Redesigning an antibody against RaiA

The starting design is an antibody Fv modelled against the edge of a sheet, and the loop that follows it, in the ribosome-associated translation inhibitor RaiA from Chitinophagaceae. Structures and binding outcomes here all come from computation, not measurement.

Target: MKVNLKCLRFSPKEHLKEFVTEKVSKLERFDDKIISAEVTLSIQDGKHVDNKACDIRLVVPGNDLIVKKAATSFEAAILDNVETLQNLLNRKREKAVH

Starting design: VH: QVQLVQSGAEVKKPGSSVKVSCKASGGTLRNYDISWVRQAPGQGLEWMGWIIPAYRLTNYAQKFQGRVIITADESSNTAYMELNSLKSEDTAVYYCAKDNFPYDSSGSDDSNFYFDIWGQGTMVTVSS VL: DIVLTQTPLSLPVSLGDQASISCRSSQSLENEYGENQLHWYLQKPGQSPKLLIYKASNRASGVPDRFSGSGSGTDFTLKISRVEAEDLGVYFCSQNQGYTPVTFGAGTKLELK

Predicted structure:
Amino acid sequence: MKVNLKCLRFSPKEHLKEFVTEKVSKLERFDDKIISAEVTLSIQDGKHVDNKACDIRLVVPGNDLIVKKAATSFEAAILDNVETLQNLLNRKREKAVH
Amino acid sequence: QVQLVQSGAEVKKPGSSVKVSCKASGGTLRNYDISWVRQAPGQGLEWMGWIIPAYRLTNYAQKFQGRVIITADESSNTAYMELNSLKSEDTAVYYCAKDNFPYDSSGSDDSNFYFDIWGQGTMVTVSS
Amino acid sequence: DIVLTQTPLSLPVSLGDQASISCRSSQSLENEYGENQLHWYLQKPGQSPKLLIYKASNRASGVPDRFSGSGSGTDFTLKISRVEAEDLGVYFCSQNQGYTPVTFGAGTKLELK
């Protein structure tokens, strides 16, 4: 599975690049047909401390899966999105069994 | 090479609004960020805000927050800056500039935050 | 916002002189990759600003090698080894860190004595 990272108006630290690749690549454990993951990180304009946004698009055969989250850190937003995608992939597998 | 061509000079009354256009040629607007900078007569440069056209995300200088609206129209390859509630202090030349190319891990080089291409400027005069 | 202080504000020269312009930042402009996000622009009379030097020391395309930039962190210098008539105008330093507000120095007017 290919993981692509885009960052809007900031340059990611190496640790953040590695974190994205590590956590998002584990989604292959839930579906071996995932082609790629497109991760976009941005800082949302606003008054809230939860302005670190992560958007993930999983490219799969059929319809892509899209999740979006903002949190106090990029790492937290990434983890929340990965958990949501794991749940969606598991539900997709359960339906296909039936 | 990218070129930025701006709309013509305008004369406005206090309290009105102005909308300056910035048309890109030799490149696609969605591929880079646009900043707006103004210069009052005999004064320095003042950054107003930027837009990421592909994502329609903006950031404005605090001084202009609530009065400035920066937009982009990908179909016409044009960015716009609208300044509302004009005052005589808003008399200036308004520039658009190519600001940045976003970081992309699939790309070859990290983008840089400097203004490498500027529009020709648009004089806006605010007088009674 | 990051404050940039340029000195001098006016720099009278004779053609052929060496010129030196300082830009001091209220905080370090160095990113985590060691790149200094400090840029120099020249605005000739009646023209738009043009990029001269990017990331402290890199000449933009078409800029003669008599222009050089140096410095790091908070202190930066632009030098012109032999001033020519086309070099006259106002020099601005600028910082741009990406997300945070872009700022400029007040400018240095390079003019004939």

Antibody residues are marked HC (heavy chain) or LC (light chain) and numbered sequentially along each chain; unmarked residues belong to the target. Both chains surround Arg9, while the third HC loop runs alongside Leu5 to Cys7. Each variant is compared with the template, the best design so far.

We begin with HC tyrosine 55 to arginine, HC aspartate 104 to asparagine and LC tyrosine 99 to valine. The originals touch Leu8 and Thr40, Lys6, and Arg9 and Ile43, respectively. Predicted association is strongly disfavored relative to the template. No reliable pose emerges; lost aromatic packing may contribute.

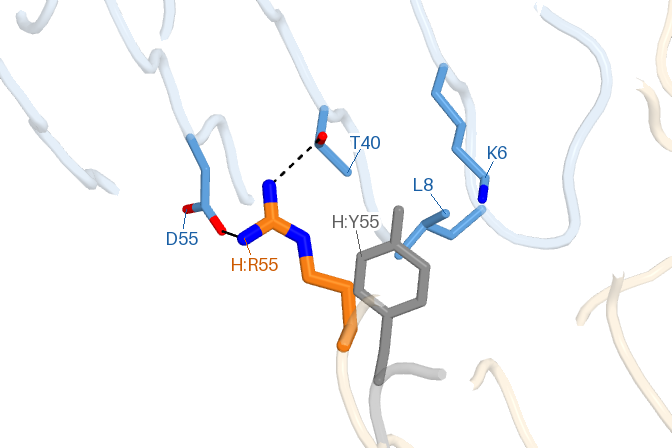
HC Tyr55 to arginine near Lys6, Leu8, Thr40 and Asp55, with the old side chain gray, the new orange and target residues blue. In every panel, a dashed line is a polar contact in that particular model; the text follows the consensus of the predictions, so the two can differ.

Next come HC tryptophan 50 to glutamine, HC aspartate 104 to arginine and LC glycine 98 to glutamate. HC Asp104 touches Lys6, and the others contact Arg9. These replacements are predicted to weaken binding greatly. The pose is uncertain, but glutamine would offer Arg9 no aromatic face.

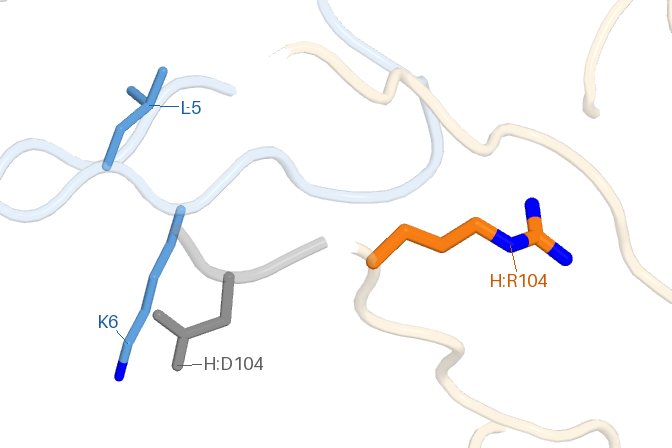
HC Asp104 to arginine, overlaid on the template's pose near Leu5 and Lys6.

HC tryptophan 50 to phenylalanine, LC glycine 98 to aspartate and LC tyrosine 99 to histidine all alter neighbors of Arg9. When they are introduced, modelled binding is much weaker. Without a dependable pose, crowding at the glycine site is only a guess.

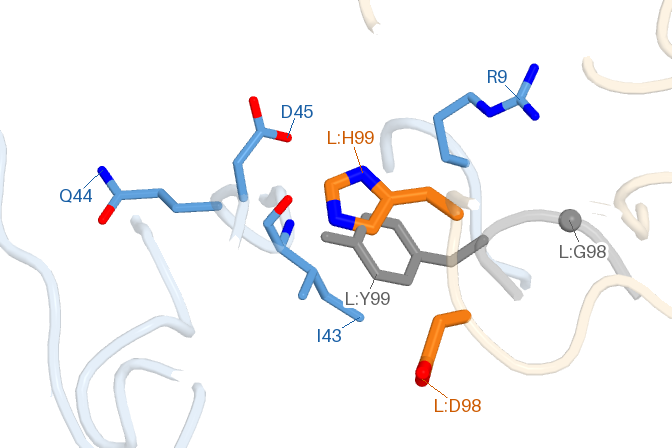
LC Tyr99 to histidine and LC Gly98 to aspartate, near Arg9 and Ile43.

Another variant combines LC glutamate 32 to aspartate, LC asparagine 96 to aspartate and LC tyrosine 99 to isoleucine. The first site touches Lys13, the second grazes Arg9, and the third packs against Arg9 and Ile43. Its predicted binding is weaker, with no trustworthy contacts to explain why.

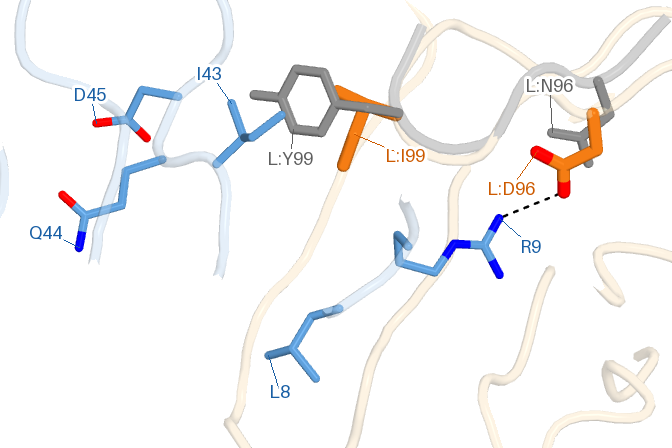
LC Tyr99 to isoleucine and LC Asn96 to aspartate, near Arg9 and Ile43.

HC phenylalanine 113 to tyrosine and LC tyrosine 99 to serine change residues lying against Arg9, while LC tyrosine 33 to asparagine changes one hydrogen-bonded to Lys17 and the Pro12 backbone. Computed association is disfavored. The pose shifts and HC Tyr113 bonds to the Phe10 backbone, but LC Asn33 loses contact and LC Ser99 keeps only its backbone bond. The smaller side chains probably give up too much.

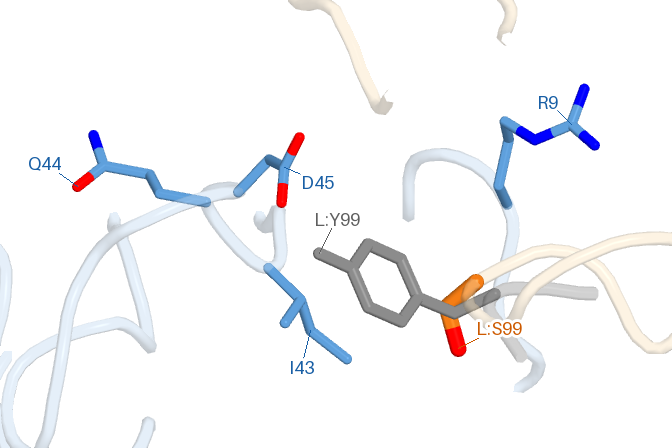
LC Tyr99 to serine, near Arg9 and Ile43.

Now we try HC aspartate 33 to glutamine, HC tyrosine 103 to phenylalanine and LC glycine 98 to glutamate. HC Asp33 and LC Gly98 bond to Arg9; HC Tyr103 touches Leu5, Cys7, Pro12 and Lys17. Binding is predicted to fall sharply. No clear pose reveals the cause.

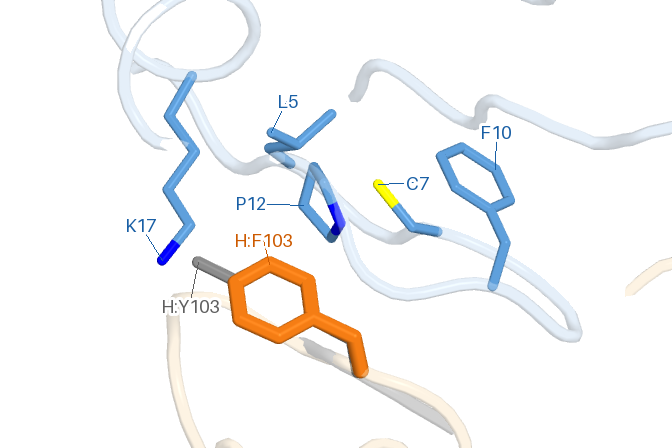
HC Tyr103 to phenylalanine, near Leu5, Cys7, Pro12 and Lys17.

HC aspartate 33 to tyrosine and HC aspartate 99 to leucine replace the salt-bridge partners of Arg9, and HC serine 105 to threonine alters a residue bonded to the Leu5 backbone. Modelled binding is greatly weakened. Placement is unreliable, though leaving an enclosed arginine without a countercharge is plausibly costly.

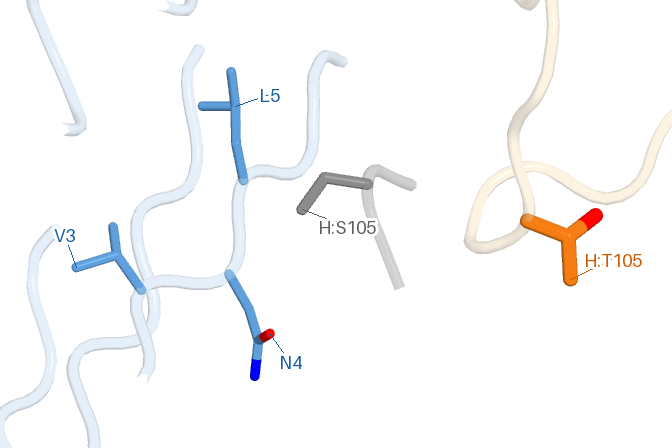
HC Ser105 to threonine, overlaid on the template's pose near Val3, Asn4 and Leu5.

The next variant has HC aspartate 33 to alanine, HC asparagine 59 to histidine and HC serine 106 to tryptophan. The aspartate pairs with Arg9, the asparagine has no stable contact, and the serine brushes Asn4. Its predicted binding is stronger, and it becomes the template. In a shifted pose, HC Trp106 covers Asn4, Leu5, Lys6 and Glu38, HC His59 bonds to the Ile43 backbone, and HC Ala33 rests against Arg9. The broader interface likely outweighs the lost salt bridge.

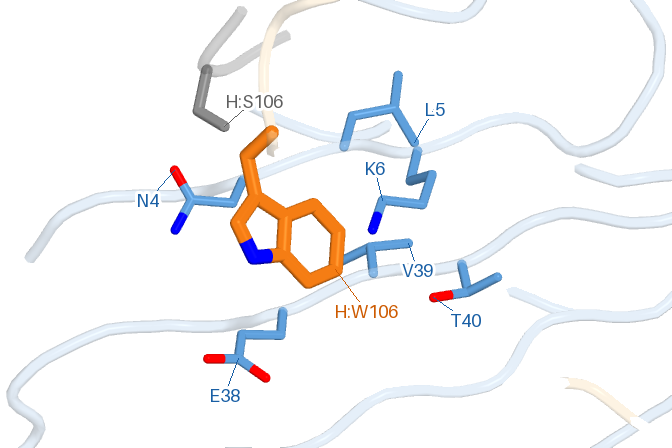
HC Ser106 to tryptophan, near Asn4, Leu5, Lys6 and Glu38.

HC asparagine 100 to arginine, HC proline 102 to asparagine and HC serine 108 to arginine change loop residues with no lasting target contact. Predicted association is strongly favored, making this the template. The new residues make no steady contact either, but LC Tyr99 trades its Arg9 backbone bond for bonds to the Leu8 and Ile43 backbones. A change in loop shape may be responsible.

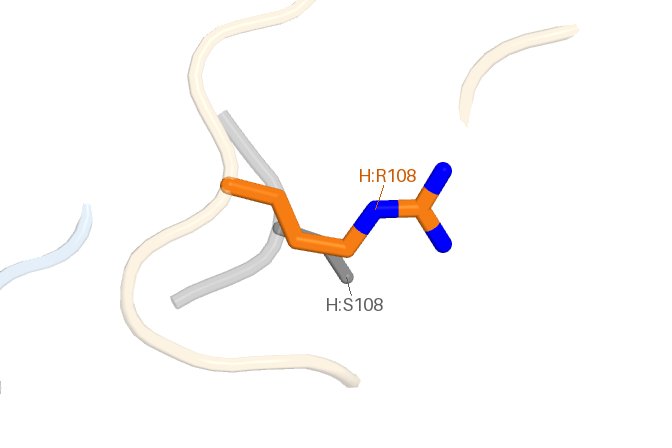
HC Ser108 to arginine, with no target residue close enough to draw.

We then test HC tyrosine 55 to glutamate, HC tyrosine 103 to leucine and HC aspartate 104 to serine. Both tyrosines now bond to Lys6 and pack against Leu8, while the aspartate skims Lys6. Binding is predicted to weaken markedly. The pose is unresolved; stripping the rings from around Leu8 is a possible cause.

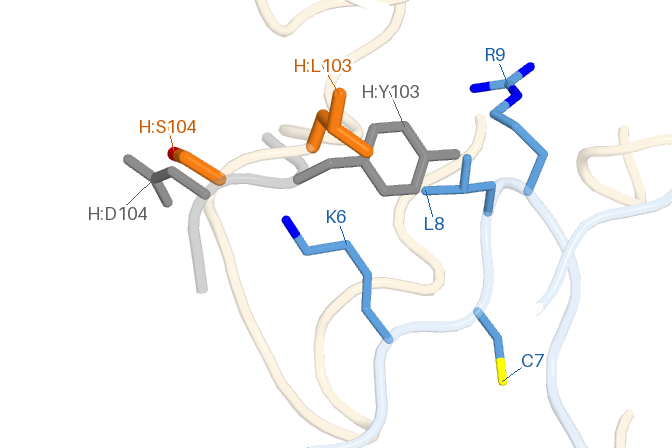
HC Tyr103 to leucine and HC Asp104 to serine, near Lys6, Leu8 and Arg9.

HC tyrosine 103 to asparagine, LC glutamate 32 to aspartate and LC tyrosine 99 to phenylalanine follow. Both tyrosines touch Leu8 and Arg9, the LC one also reaching Phe10 and Ile43; the glutamate grazes Ser11. Modelled binding is far weaker. HC Asn103 loses the Lys6 bond, and LC Phe99 retains only Ile43 packing, suggesting that the missing hydroxyl helps anchor the ring.

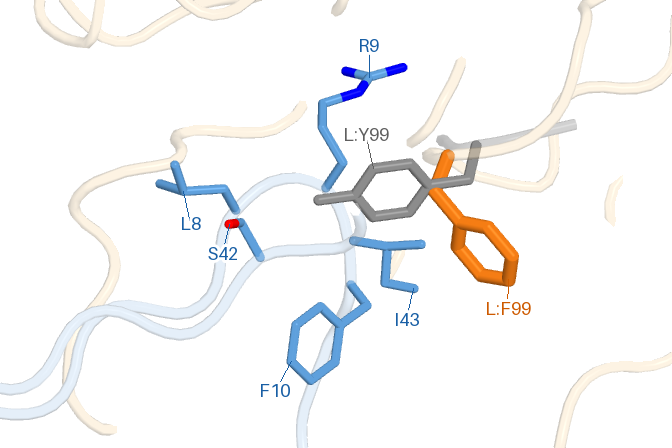
LC Tyr99 to phenylalanine, near Leu8, Arg9, Phe10 and Ile43.

Another variant carries HC leucine 57 to methionine, HC aspartate 104 to arginine and LC tyrosine 99 to leucine, at sites touching Leu8, Lys6 (lightly) and the Leu8 and Ile43 backbones, respectively. Its computed binding is much weaker. HC Met57 adds Ser42, but LC Leu99 packs without hydrogen bonding, and the salt bridge from HC Asp109 to Lys17 disappears. These polar losses probably dominate.

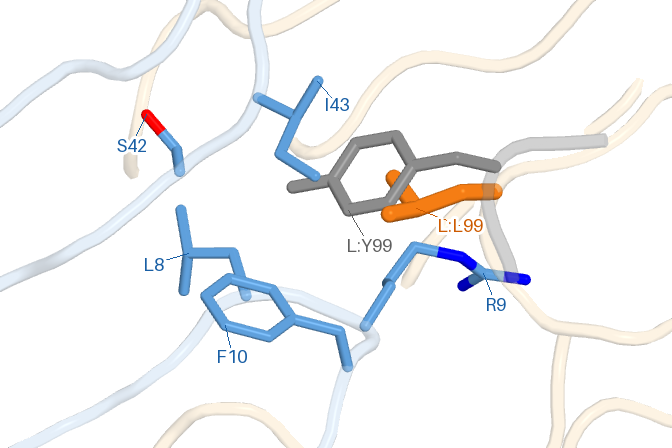
LC Tyr99 to leucine, near Leu8, Arg9, Phe10 and Ile43.

HC isoleucine 52 to glutamine and HC phenylalanine 113 to tyrosine alter residues flanking Arg9, and LC tyrosine 33 to methionine alters one resting on Ser11. Predicted association is heavily disfavored. No convincing pose forms, so the reason remains open.

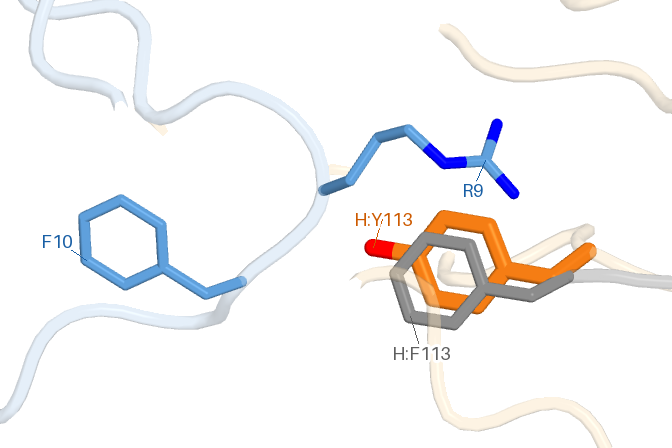
HC Phe113 to tyrosine, near Arg9 and Phe10.

HC histidine 59 to asparagine and HC tryptophan 106 to serine restore starting residues, alongside LC tyrosine 99 to leucine. The histidine and tyrosine both bond to the Ile43 backbone, and the tryptophan covers the sheet. Binding is predicted to drop steeply. Those bonds and the tryptophan's packing vanish, likely loosening both ends of the interface.

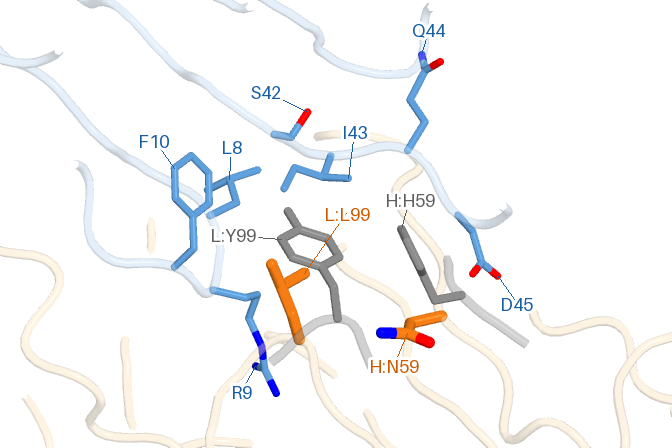
LC Tyr99 to leucine and HC His59 to asparagine, near Leu8, Arg9, Ile43 and Asp45.

Next are HC aspartate 104 to serine, HC arginine 108 to serine and LC asparagine 96 to aspartate. The first site brushes Lys6, the second has no steady contact, and the third hydrogen-bonds to Arg9. Modelled binding improves, and this becomes the template. LC Asp96 forms a salt bridge with Arg9, a plausible source of the gain, although an earlier variant containing it fared worse with different accompanying replacements.

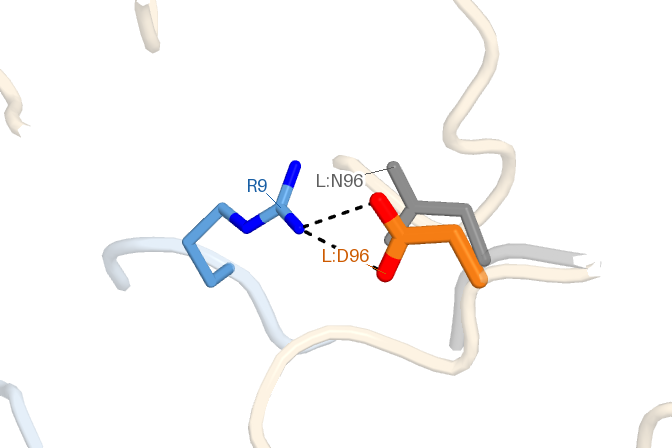
LC Asn96 to aspartate, near Arg9.

HC tyrosine 55 to phenylalanine, LC tyrosine 33 to lysine and LC tyrosine 99 to valine replace residues bonded to Lys6, Ser11, and the Leu8 and Ile43 backbones, respectively. This variant's predicted binding is weaker. All those bonds go, apparently outweighing a new backbone bond from LC Val99 to Arg9 and a salt bridge from LC Glu32 to Lys13.

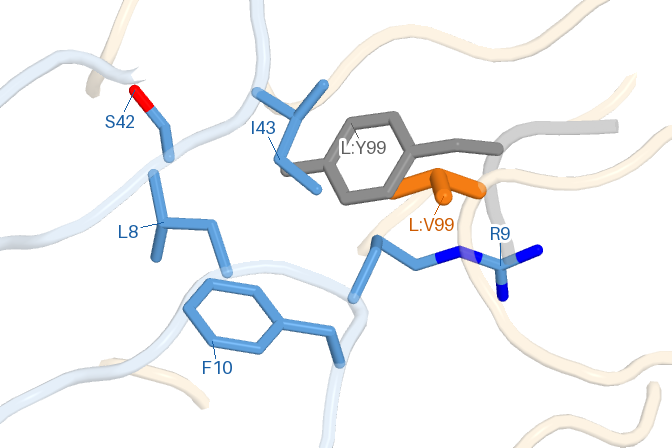
LC Tyr99 to valine, near Leu8, Arg9, Phe10 and Ile43.

HC histidine 59 to tyrosine, HC tyrosine 103 to aspartate and HC aspartate 110 to valine change residues contacting Ile43 and Asp45; Lys6, Leu8 and Arg9; and, faintly, Arg9 to Ser11. Computed association is strongly disfavored. The pose shifts, HC Tyr59 touches only Asp45 and HC Asp103 only Lys6. Their lost hydrogen bonds and packing probably contribute.

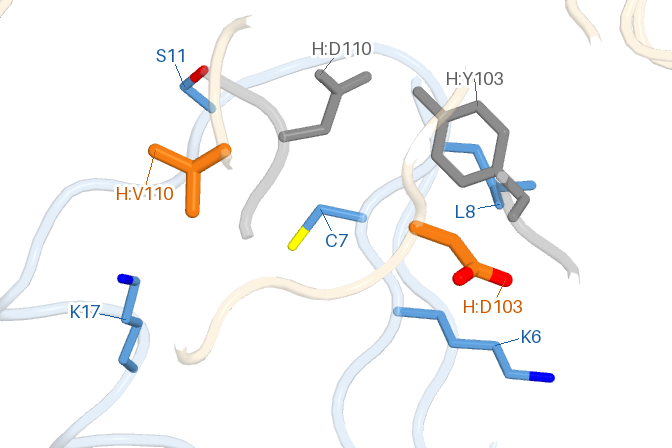
HC Tyr103 to aspartate and HC Asp110 to valine near Lys6, Leu8 and Ser11, with the template overlaid on the new pose.

The best design carries forward HC Ala33, His59, Arg100, Asn102, Ser104 and Trp106, plus LC Asp96. Its interface is confidently modelled, and its predicted binding far exceeds that of the start.

Final design: VH: QVQLVQSGAEVKKPGSSVKVSCKASGGTLRNYAISWVRQAPGQGLEWMGWIIPAYRLTHYAQKFQGRVIITADESSNTAYMELNSLKSEDTAVYYCAKDRFNYSSWGSDDSNFYFDIWGQGTMVTVSS VL: DIVLTQTPLSLPVSLGDQASISCRSSQSLENEYGENQLHWYLQKPGQSPKLLIYKASNRASGVPDRFSGSGSGTDFTLKISRVEAEDLGVYFCSQDQGYTPVTFGAGTKLELK

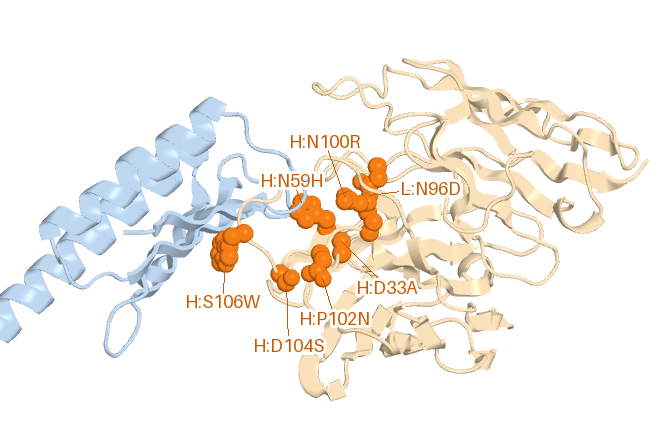
The final complex, with the target pale blue, the antibody pale orange and changed side chains as orange spheres.

The predictions favor enclosing Arg9 with acidic side chains at HC 99 and LC 96 and aromatic ones at HC 50 and HC 113. They favor tyrosines that both pack and hydrogen-bond around Leu8, at HC 55, HC 103 and LC 99. Farther out, the preferred design has a broad ring at HC 106 on the sheet, histidine at HC 59 by Ile43 and Asp45, tyrosine at LC 33 by Ser11, and aspartate at HC 109 facing Lys17. Because replacements come in groups, individual effects remain inferred, but the predictions argue against replacing these tyrosines, putting an acid in place of LC Gly98, or leaving Arg9 without an acidic partner.